User: What chemical problem does this site on the DUF4136 domain-containing protein from Prevotella pose?

Reply: A binder must cover hydrophobic side chains on strands and loops while accommodating the arginines and lysines around them. Structures and binding effects here are all computed from modelled interfaces, not measured.

User: The target sequence is: MRFLKLMLIAILMVGFASSANAKGYQPAKLYMFGFAASFNDSTVFFTDIQEVNAYVKNDRNHFLADRSVYSYQLRSYLQTTGRSLHPTCVTMYATTRKEAEKKYARLKKKYMPILKGKAKGTNRYFIETIPVSEFTYTVSEPVEQEETQPSR

The starting minibinder is: DDDDDDEIDAYIRQEVIKSALKQIKEELKNLNKSADKKILKKIIEKYMKKSPFPKVLKKYAKEIYKALQ

Co-folded model of the target and the binder:
Amino acid sequence: MRFLKLMLIAILMVGFASSANAKGYQPAKLYMFGFAASFNDSTVFFTDIQEVNAYVKNDRNHFLADRSVYSYQLRSYLQTTGRSLHPTCVTMYATTRKEAEKKYARLKKKYMPILKGKAKGTNRYFIETIPVSEFTYTVSEPVEQEETQPSR
Amino acid sequence: DDDDDDEIDAYIRQEVIKSALKQIKEELKNLNKSADKKILKKIIEKYMKKSPFPKVLKKYAKEIYKALQ
């Protein structure tokens, strides 16, 4: 009797060898913001940094669970408001506000116009900020068996 | 250049490459595509020149081309 159960467990372990992550999500307060851009448009979008009671994978890296779902929320907002048709949306986050602000400032700097010096004279990008009053993330509660989205 | 650059660039790089592949594949479908390598090269070059991520696309153009084969 116990040998049958052990054999079934072993079969699950073999068939589930890479599924050790199937249960490991834990709540985490994250400081999150979105960035969006389109290949044929010089306008880039930044949301405000928002505090989100989200979930991270219970693994060595504590990756944000359902990160692509948060990116989809921003994409859906930009599409339904007519602000961008085909944006590439990414979700940035950190466990402290200071770290999130550092990531935000650093990414935003890449798109700021150069006002002086030899590289002046090109406002290649227009930065639009989306305030929390216009766009707020909705927490995504991960379902148990999905989101070992390994290389997506 | 900075360590923070590397971390931010890596994630954004993956998303940009995925988005570029998706959009290029859609464009190829609309062109009644032939496996013409010259047409594919031109499309990839178009995305590299128009992108708000020129550094990423330029650096990984070969990887994008190979993924579309």

What does Asp2→Ala + Ile8→Tyr do at the binder's N-terminal end?

Reply: Predicted binding is reduced, and no reliable pose emerges. Asp2 only grazes the target's Arg106, whereas Ile8 rests against its Met92 and Lys103. Tyrosine may be too bulky there, though the mutations are not separated.

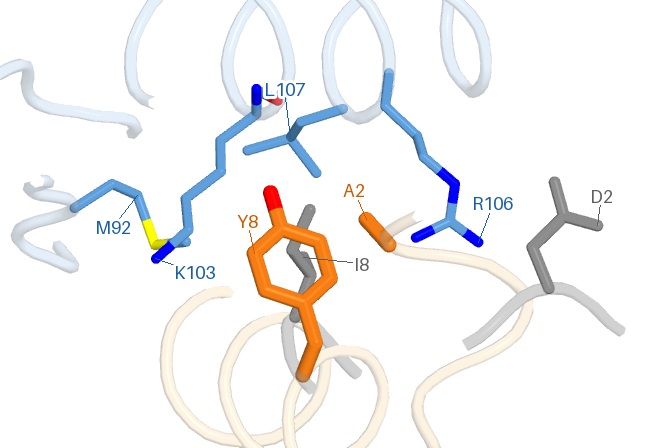
Ile8→Tyr + Asp2→Ala is overlaid on the earlier pose near target Met92, Lys103 and Arg106, with old side chains gray, new ones orange and target residues blue. The close-ups each come from a single predicted structure, whose polar contacts are dashed; the text goes by what most predictions agree on, which may be fewer bonds.

User: And Glu15→Ile + Lys49→Leu, in the first and second helices?

Reply: This design is a poorer predicted binder, with no dependable placement. Glu15 lies against the target's Val90 and Lys49 has no steady partner, so extra hydrophobicity brings no evident benefit.

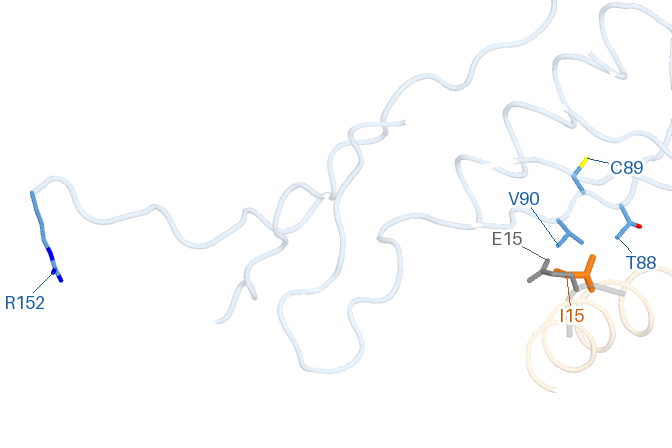
Glu15→Ile appears beside target Thr88, Cys89 and Val90.

User: What about Glu15→Phe alone?

Reply: Predicted binding is reduced, again with an uncertain pose. A ring might seem suited to the target's Val90, but glutamate's flexible, polar side chain may fit better.

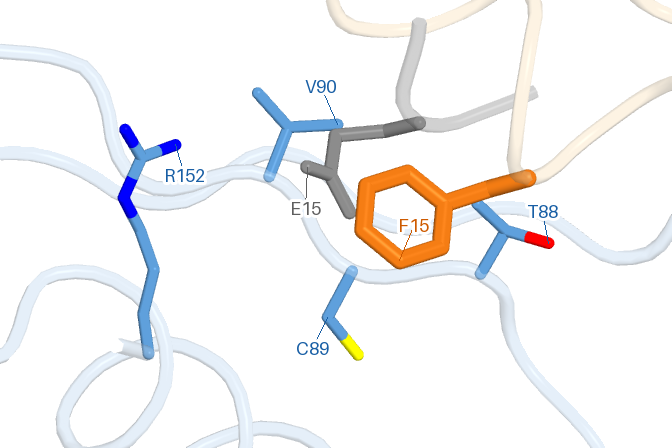
Glu15→Phe is shown near target Thr88, Cys89 and Val90.

User: How does Tyr47→Trp + Phe53→Trp fare?

Reply: It is a far better predicted binder and becomes the running best. Position 47, in the second helix, stays against the target's Phe39. In the following loop, Trp53 keeps phenylalanine's contacts with target Phe35 and Ala37, reaches Phe39 and Thr88, and hydrogen-bonds to Tyr111. The larger ring plausibly fills this patch better, although either mutation could contribute.

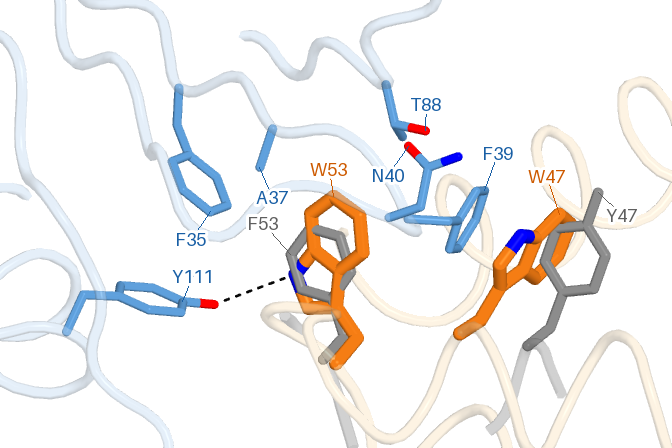
Phe53→Trp + Tyr47→Trp is drawn with target Phe35, Ala37, Phe39 and Tyr111.

User: With those carried forward, what does Tyr11→Glu + Ala61→Lys do?

Reply: Predicted binding is reduced. Tyr11, in the first helix, packs against target Arg67, Val90 and Met92 and hydrogen-bonds to Thr91's backbone. Glutamate forms salt bridges with Arg67 and Lys103 but gives up Val90 and Thr91, apparently a poor exchange. Position 61 has no steady contact either way.

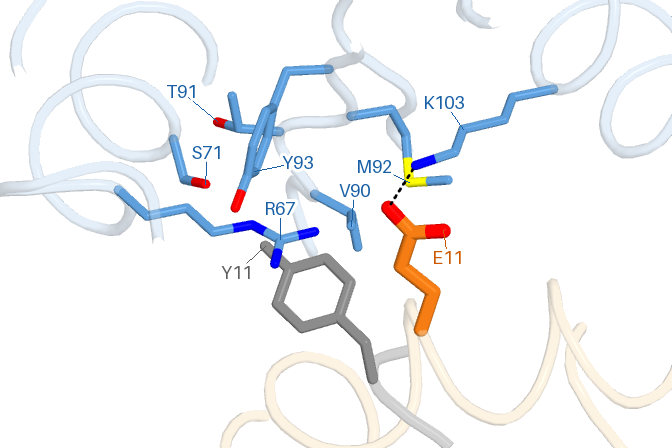
Tyr11→Glu sits among target Arg67, Val90, Thr91, Met92 and Lys103.

User: And Asp1→Ser + Lys50→Val?

Reply: Predicted binding is improved, making this the running best. Ser1 loses aspartate's glancing contact with target Arg106. Val50, in the second helix, keeps target Asn40 but leaves Asp41. The binder's Ile12 also replaces Ile8 against target Met92. These shifts do not clearly explain the gain or assign it to either mutation.

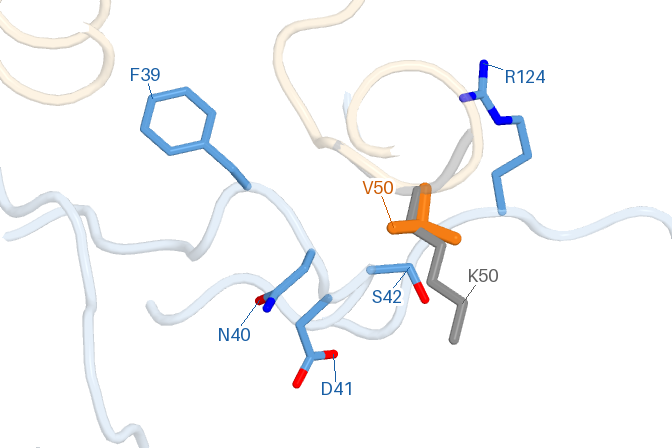
Lys50→Val is shown beside target Asn40 and Asp41.

User: Building on that, what about Ala10→Glu + Ala20→Val in the first helix?

Reply: The result is a much poorer predicted binder. Position 10 stays clear of the target, while Val20 touches its Phe39 just as alanine does. A branched side chain may crowd that ring or weaken the helix.

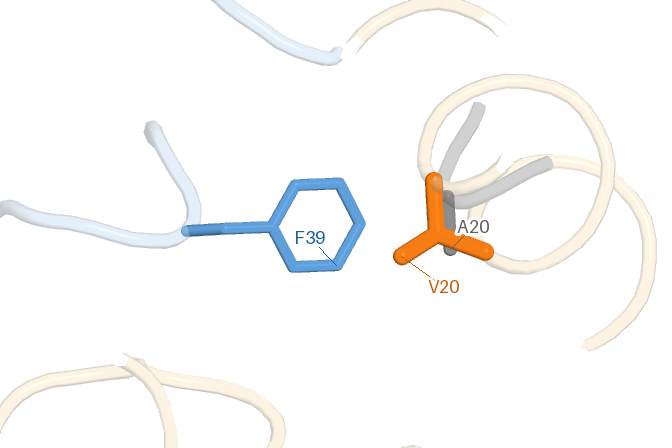
Ala20→Val faces target Phe39.

User: What happens with Ala20→Trp + Leu57→Asp?

Reply: Predicted binding is sharply reduced, and no trustworthy pose remains. Both original residues touch the target's Phe39, Leu57 from the third helix. Added bulk or a charge beside that ring could each be responsible.

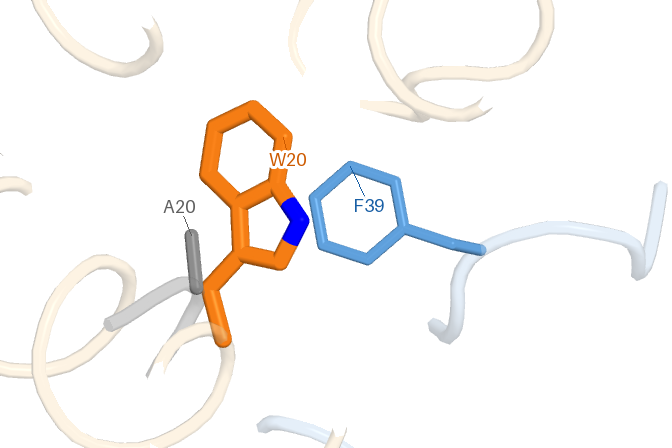
Ala20→Trp is drawn with target Phe39.

User: And Ser19→Leu + Pro52→Leu?

Reply: This is a far poorer predicted binder that finds no settled position. Ser19 touches target Phe39 and hydrogen-bonds to Thr88, a bond leucine's side chain cannot make. Pro52, in the loop, nestles among target Ala37, Val44, Tyr111 and Tyr125, where leucine may not fit.

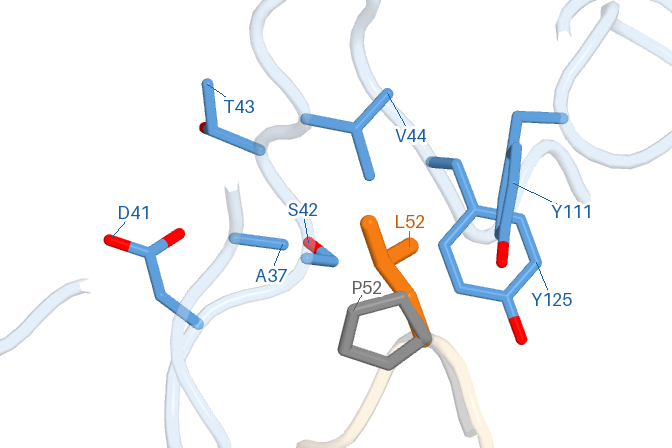
Pro52→Leu is overlaid on the earlier pose near target Ala37, Val44, Tyr111 and Tyr125.

User: How about Tyr11→Glu + Tyr65→Ile?

Reply: Predicted binding is greatly reduced. Glu11 pairs with target Arg67 but loses tyrosine's contacts with Val90, Thr91 and Met92. Position 65, in the third helix, has no steady target contact, though it could affect the fold.

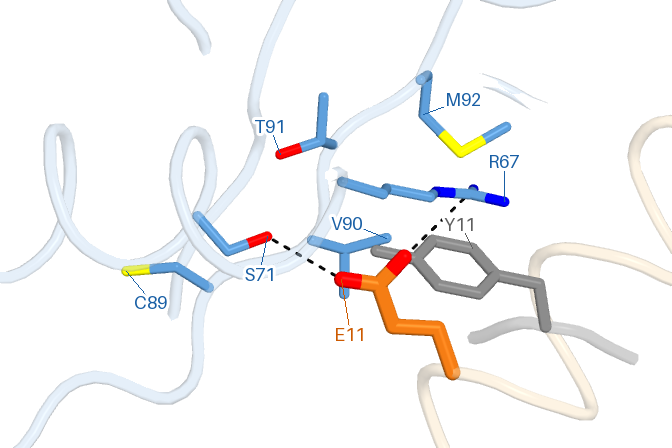
Tyr11→Glu appears with target Arg67, Val90, Thr91 and Met92.

User: And Tyr11→Glu + Pro52→Val?

Reply: It too is a much poorer predicted binder. Val52 preserves proline's packing and its backbone hydrogen bond to target Tyr111, while Glu11 offers only a salt bridge to target Arg67. The contacts point toward position 11, without clearing valine.

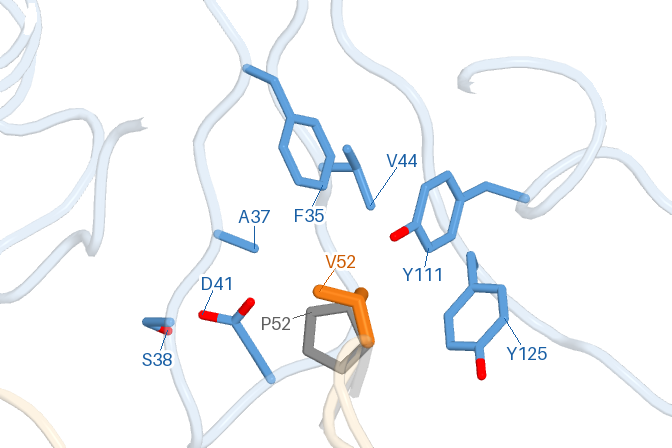
Pro52→Val lies among target Ala37, Val44, Tyr111 and Tyr125.

User: What does Asp9→Tyr + Met48→Trp do?

Reply: Predicted binding is heavily reduced, with no reliable pose. Asp9 and Met48, in the first and second helices, only brush target Met92 and Arg124 respectively. Such faint contacts do not explain the loss.

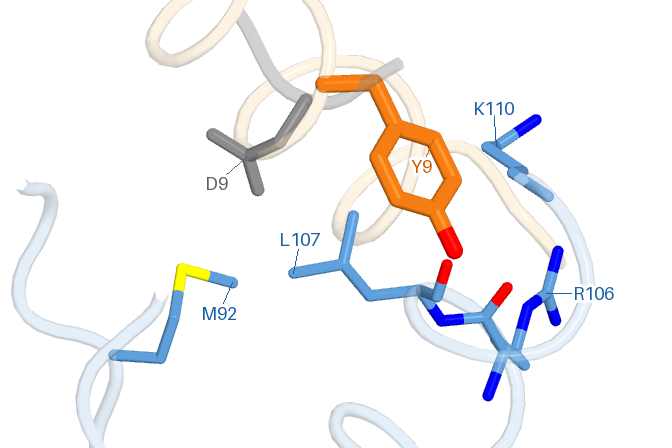
Asp9→Tyr is shown near target Met92, Arg106, Leu107 and Lys110.

User: What about Leu57→Ile?

Reply: That makes a far poorer predicted binder. Isoleucine still touches target Phe39, but the binder's Gln23 loses its hydrogen bond to the backbone of target His86. Branching nearer the backbone may disturb the fit around Phe39, suggesting that shape matters beyond hydrophobicity.

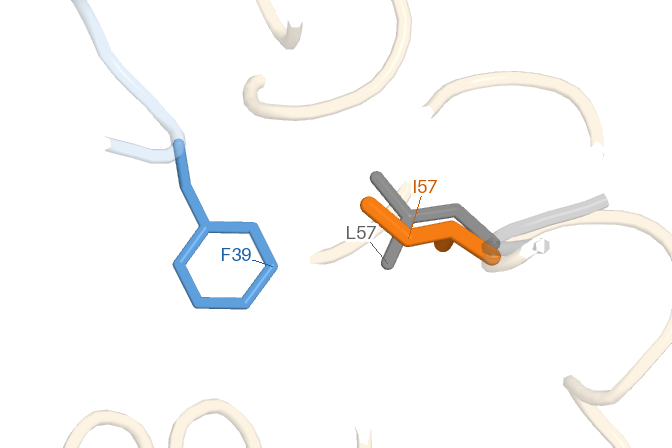
Leu57→Ile is drawn against target Phe39.

User: And Tyr11→Phe + Ile12→Met?

Reply: Predicted binding is greatly reduced. Phe11 keeps target Arg67 and Val90 but loses Met92 and, lacking a hydroxyl, the bond to Thr91. Position 12 moves from target Met92 and Leu107 to Phe35 and Val90. Either change could be costly.

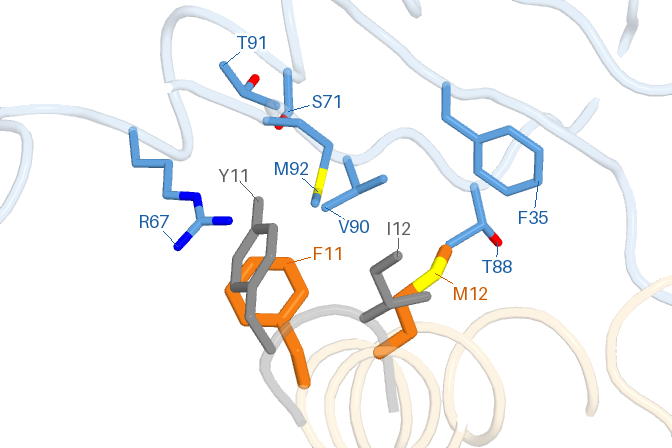
Tyr11→Phe + Ile12→Met appears with target Phe35, Arg67, Val90, Thr91 and Met92.

User: What does Tyr11→Glu do by itself?

Reply: Alone, it gives a much poorer predicted binder. Glutamate bridges to target Arg67 but abandons Val90, Met92 and the Thr91 backbone. This isolates the mutation and suggests that charge pairing cannot replace tyrosine's packing and hydrogen bond.

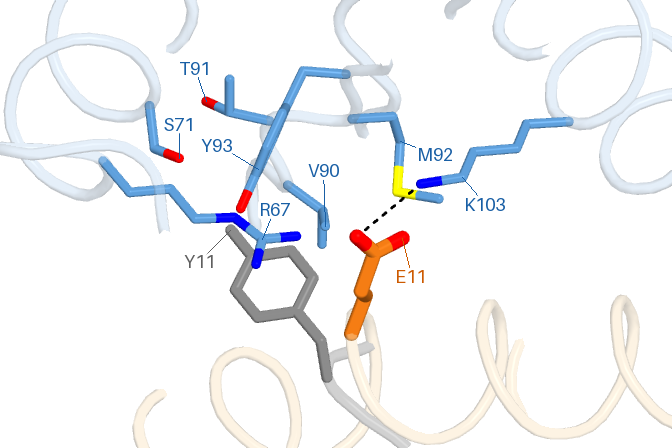
Tyr11→Glu is shown among target Arg67, Val90, Thr91 and Met92.

User: How does Glu15→Phe fare on the running best?

Reply: Predicted binding is sharply reduced. The pose shifts, with Phe15 meeting target Ser68 instead of Val90, and the binder's Tyr11 and Ile12 both leaving target Met92. The ring seems to displace the first helix.

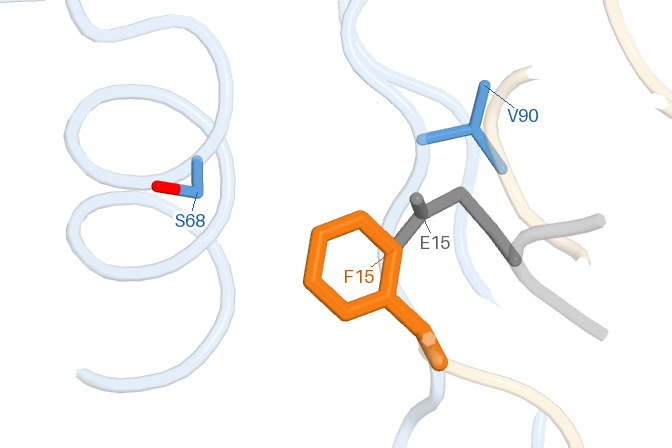
Glu15→Phe is drawn with target Ser68 and Val90.

User: And Ile12→Val + Glu15→Leu?

Reply: This design is a far poorer predicted binder. Val12 leaves target Met92 and Leu107 and merely grazes Val90, while position 15 moves from Val90 to Thr88. The binder's Tyr11 also loses its bond to target Thr91, suggesting a less well-seated helix.

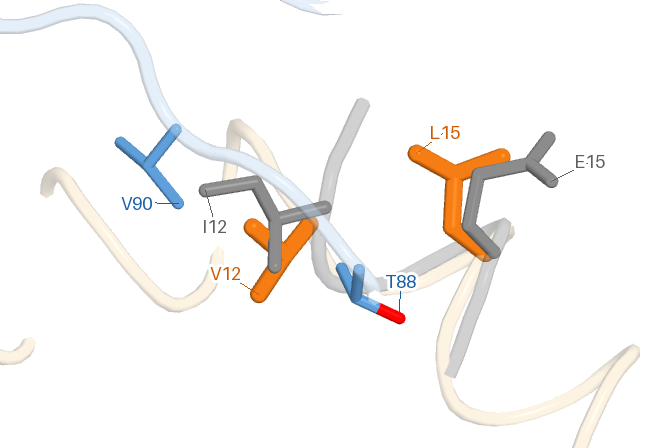
Ile12→Val + Glu15→Leu appears near target Thr88 and Val90, with the old binder overlaid on the new pose.

User: What about Pro54→Lys, at the start of the third helix?

Reply: It is a better predicted binder and becomes the running best. Both residues only skim target Tyr125, so the benefit is probably indirect. The binder's Asp5 gains a salt bridge to target Arg106, Trp47 hydrogen-bonds to target Asn40, and Ile8 takes over from Ile12 against target Met92. Removing proline may let the backbone settle differently.

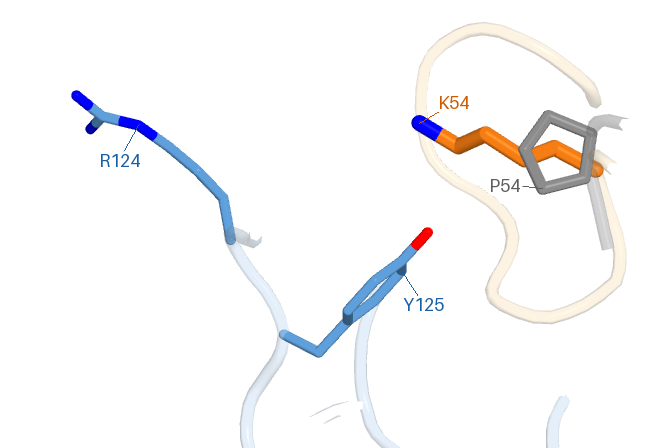
Pro54→Lys is shown beside target Arg124 and Tyr125.

User: On that design, what does Ile12→Val do?

Reply: Predicted binding is essentially unchanged, so the running best stands. Ile12 now only brushes target Leu107, and valine has no steady contact, so there seems little to lose.

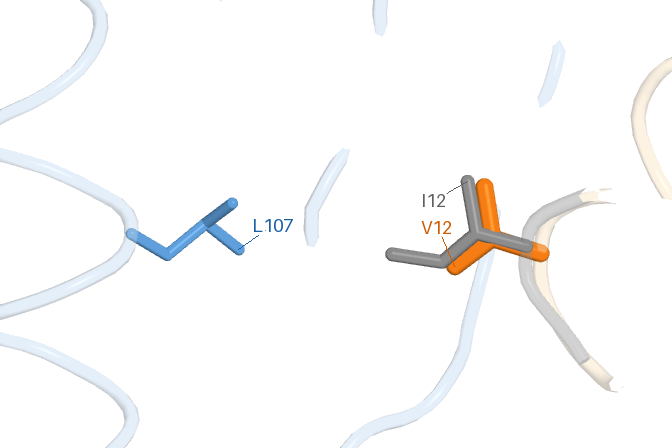
Ile12→Val is drawn near target Leu107.

User: Which design is best overall?

Reply: The one carrying Asp1→Ser + Tyr47→Trp + Lys50→Val + Phe53→Trp + Pro54→Lys. It is a far better predicted binder than the start, with a confidently modelled interface.

Its sequence is: SDDDDDEIDAYIRQEVIKSALKQIKEELKNLNKSADKKILKKIIEKWMKVSPWKKVLKKYAKEIYKALQ

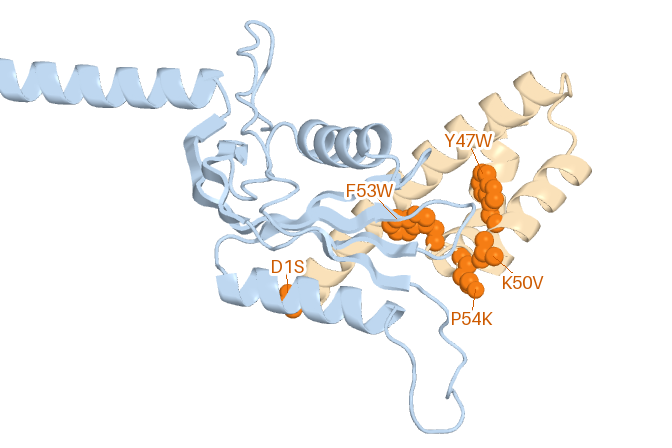
The final complex shows the target in pale blue and the binder in pale orange, with side chains that differ from the start as orange spheres.

User: What does this target want from a binder?

Reply: The predictions favor enclosing the target's Phe39 with the binder's Val16, Ser19, Ala20, Gln23, Trp47, Ser51, Trp53 and Leu57. The tryptophan pair brings the largest predicted gain, with Trp53 also covering target Phe35 and Ala37 and neighboring Pro52 tucked against target Tyr111 and Tyr125. Leucine is preferred at 57, and small residues at 19 and 20 appear safest, though they change only in paired mutations.

Along the first helix, the predictions favor tyrosine at 11 for its packing and its bond to the target's Thr91 backbone, and retaining Ile8 and Glu15. Lysine is preferred to proline at 54, and position 12 tolerates valine in the final design. They argue against glutamate at 11, hydrophobic replacements at 15, and isoleucine at 57.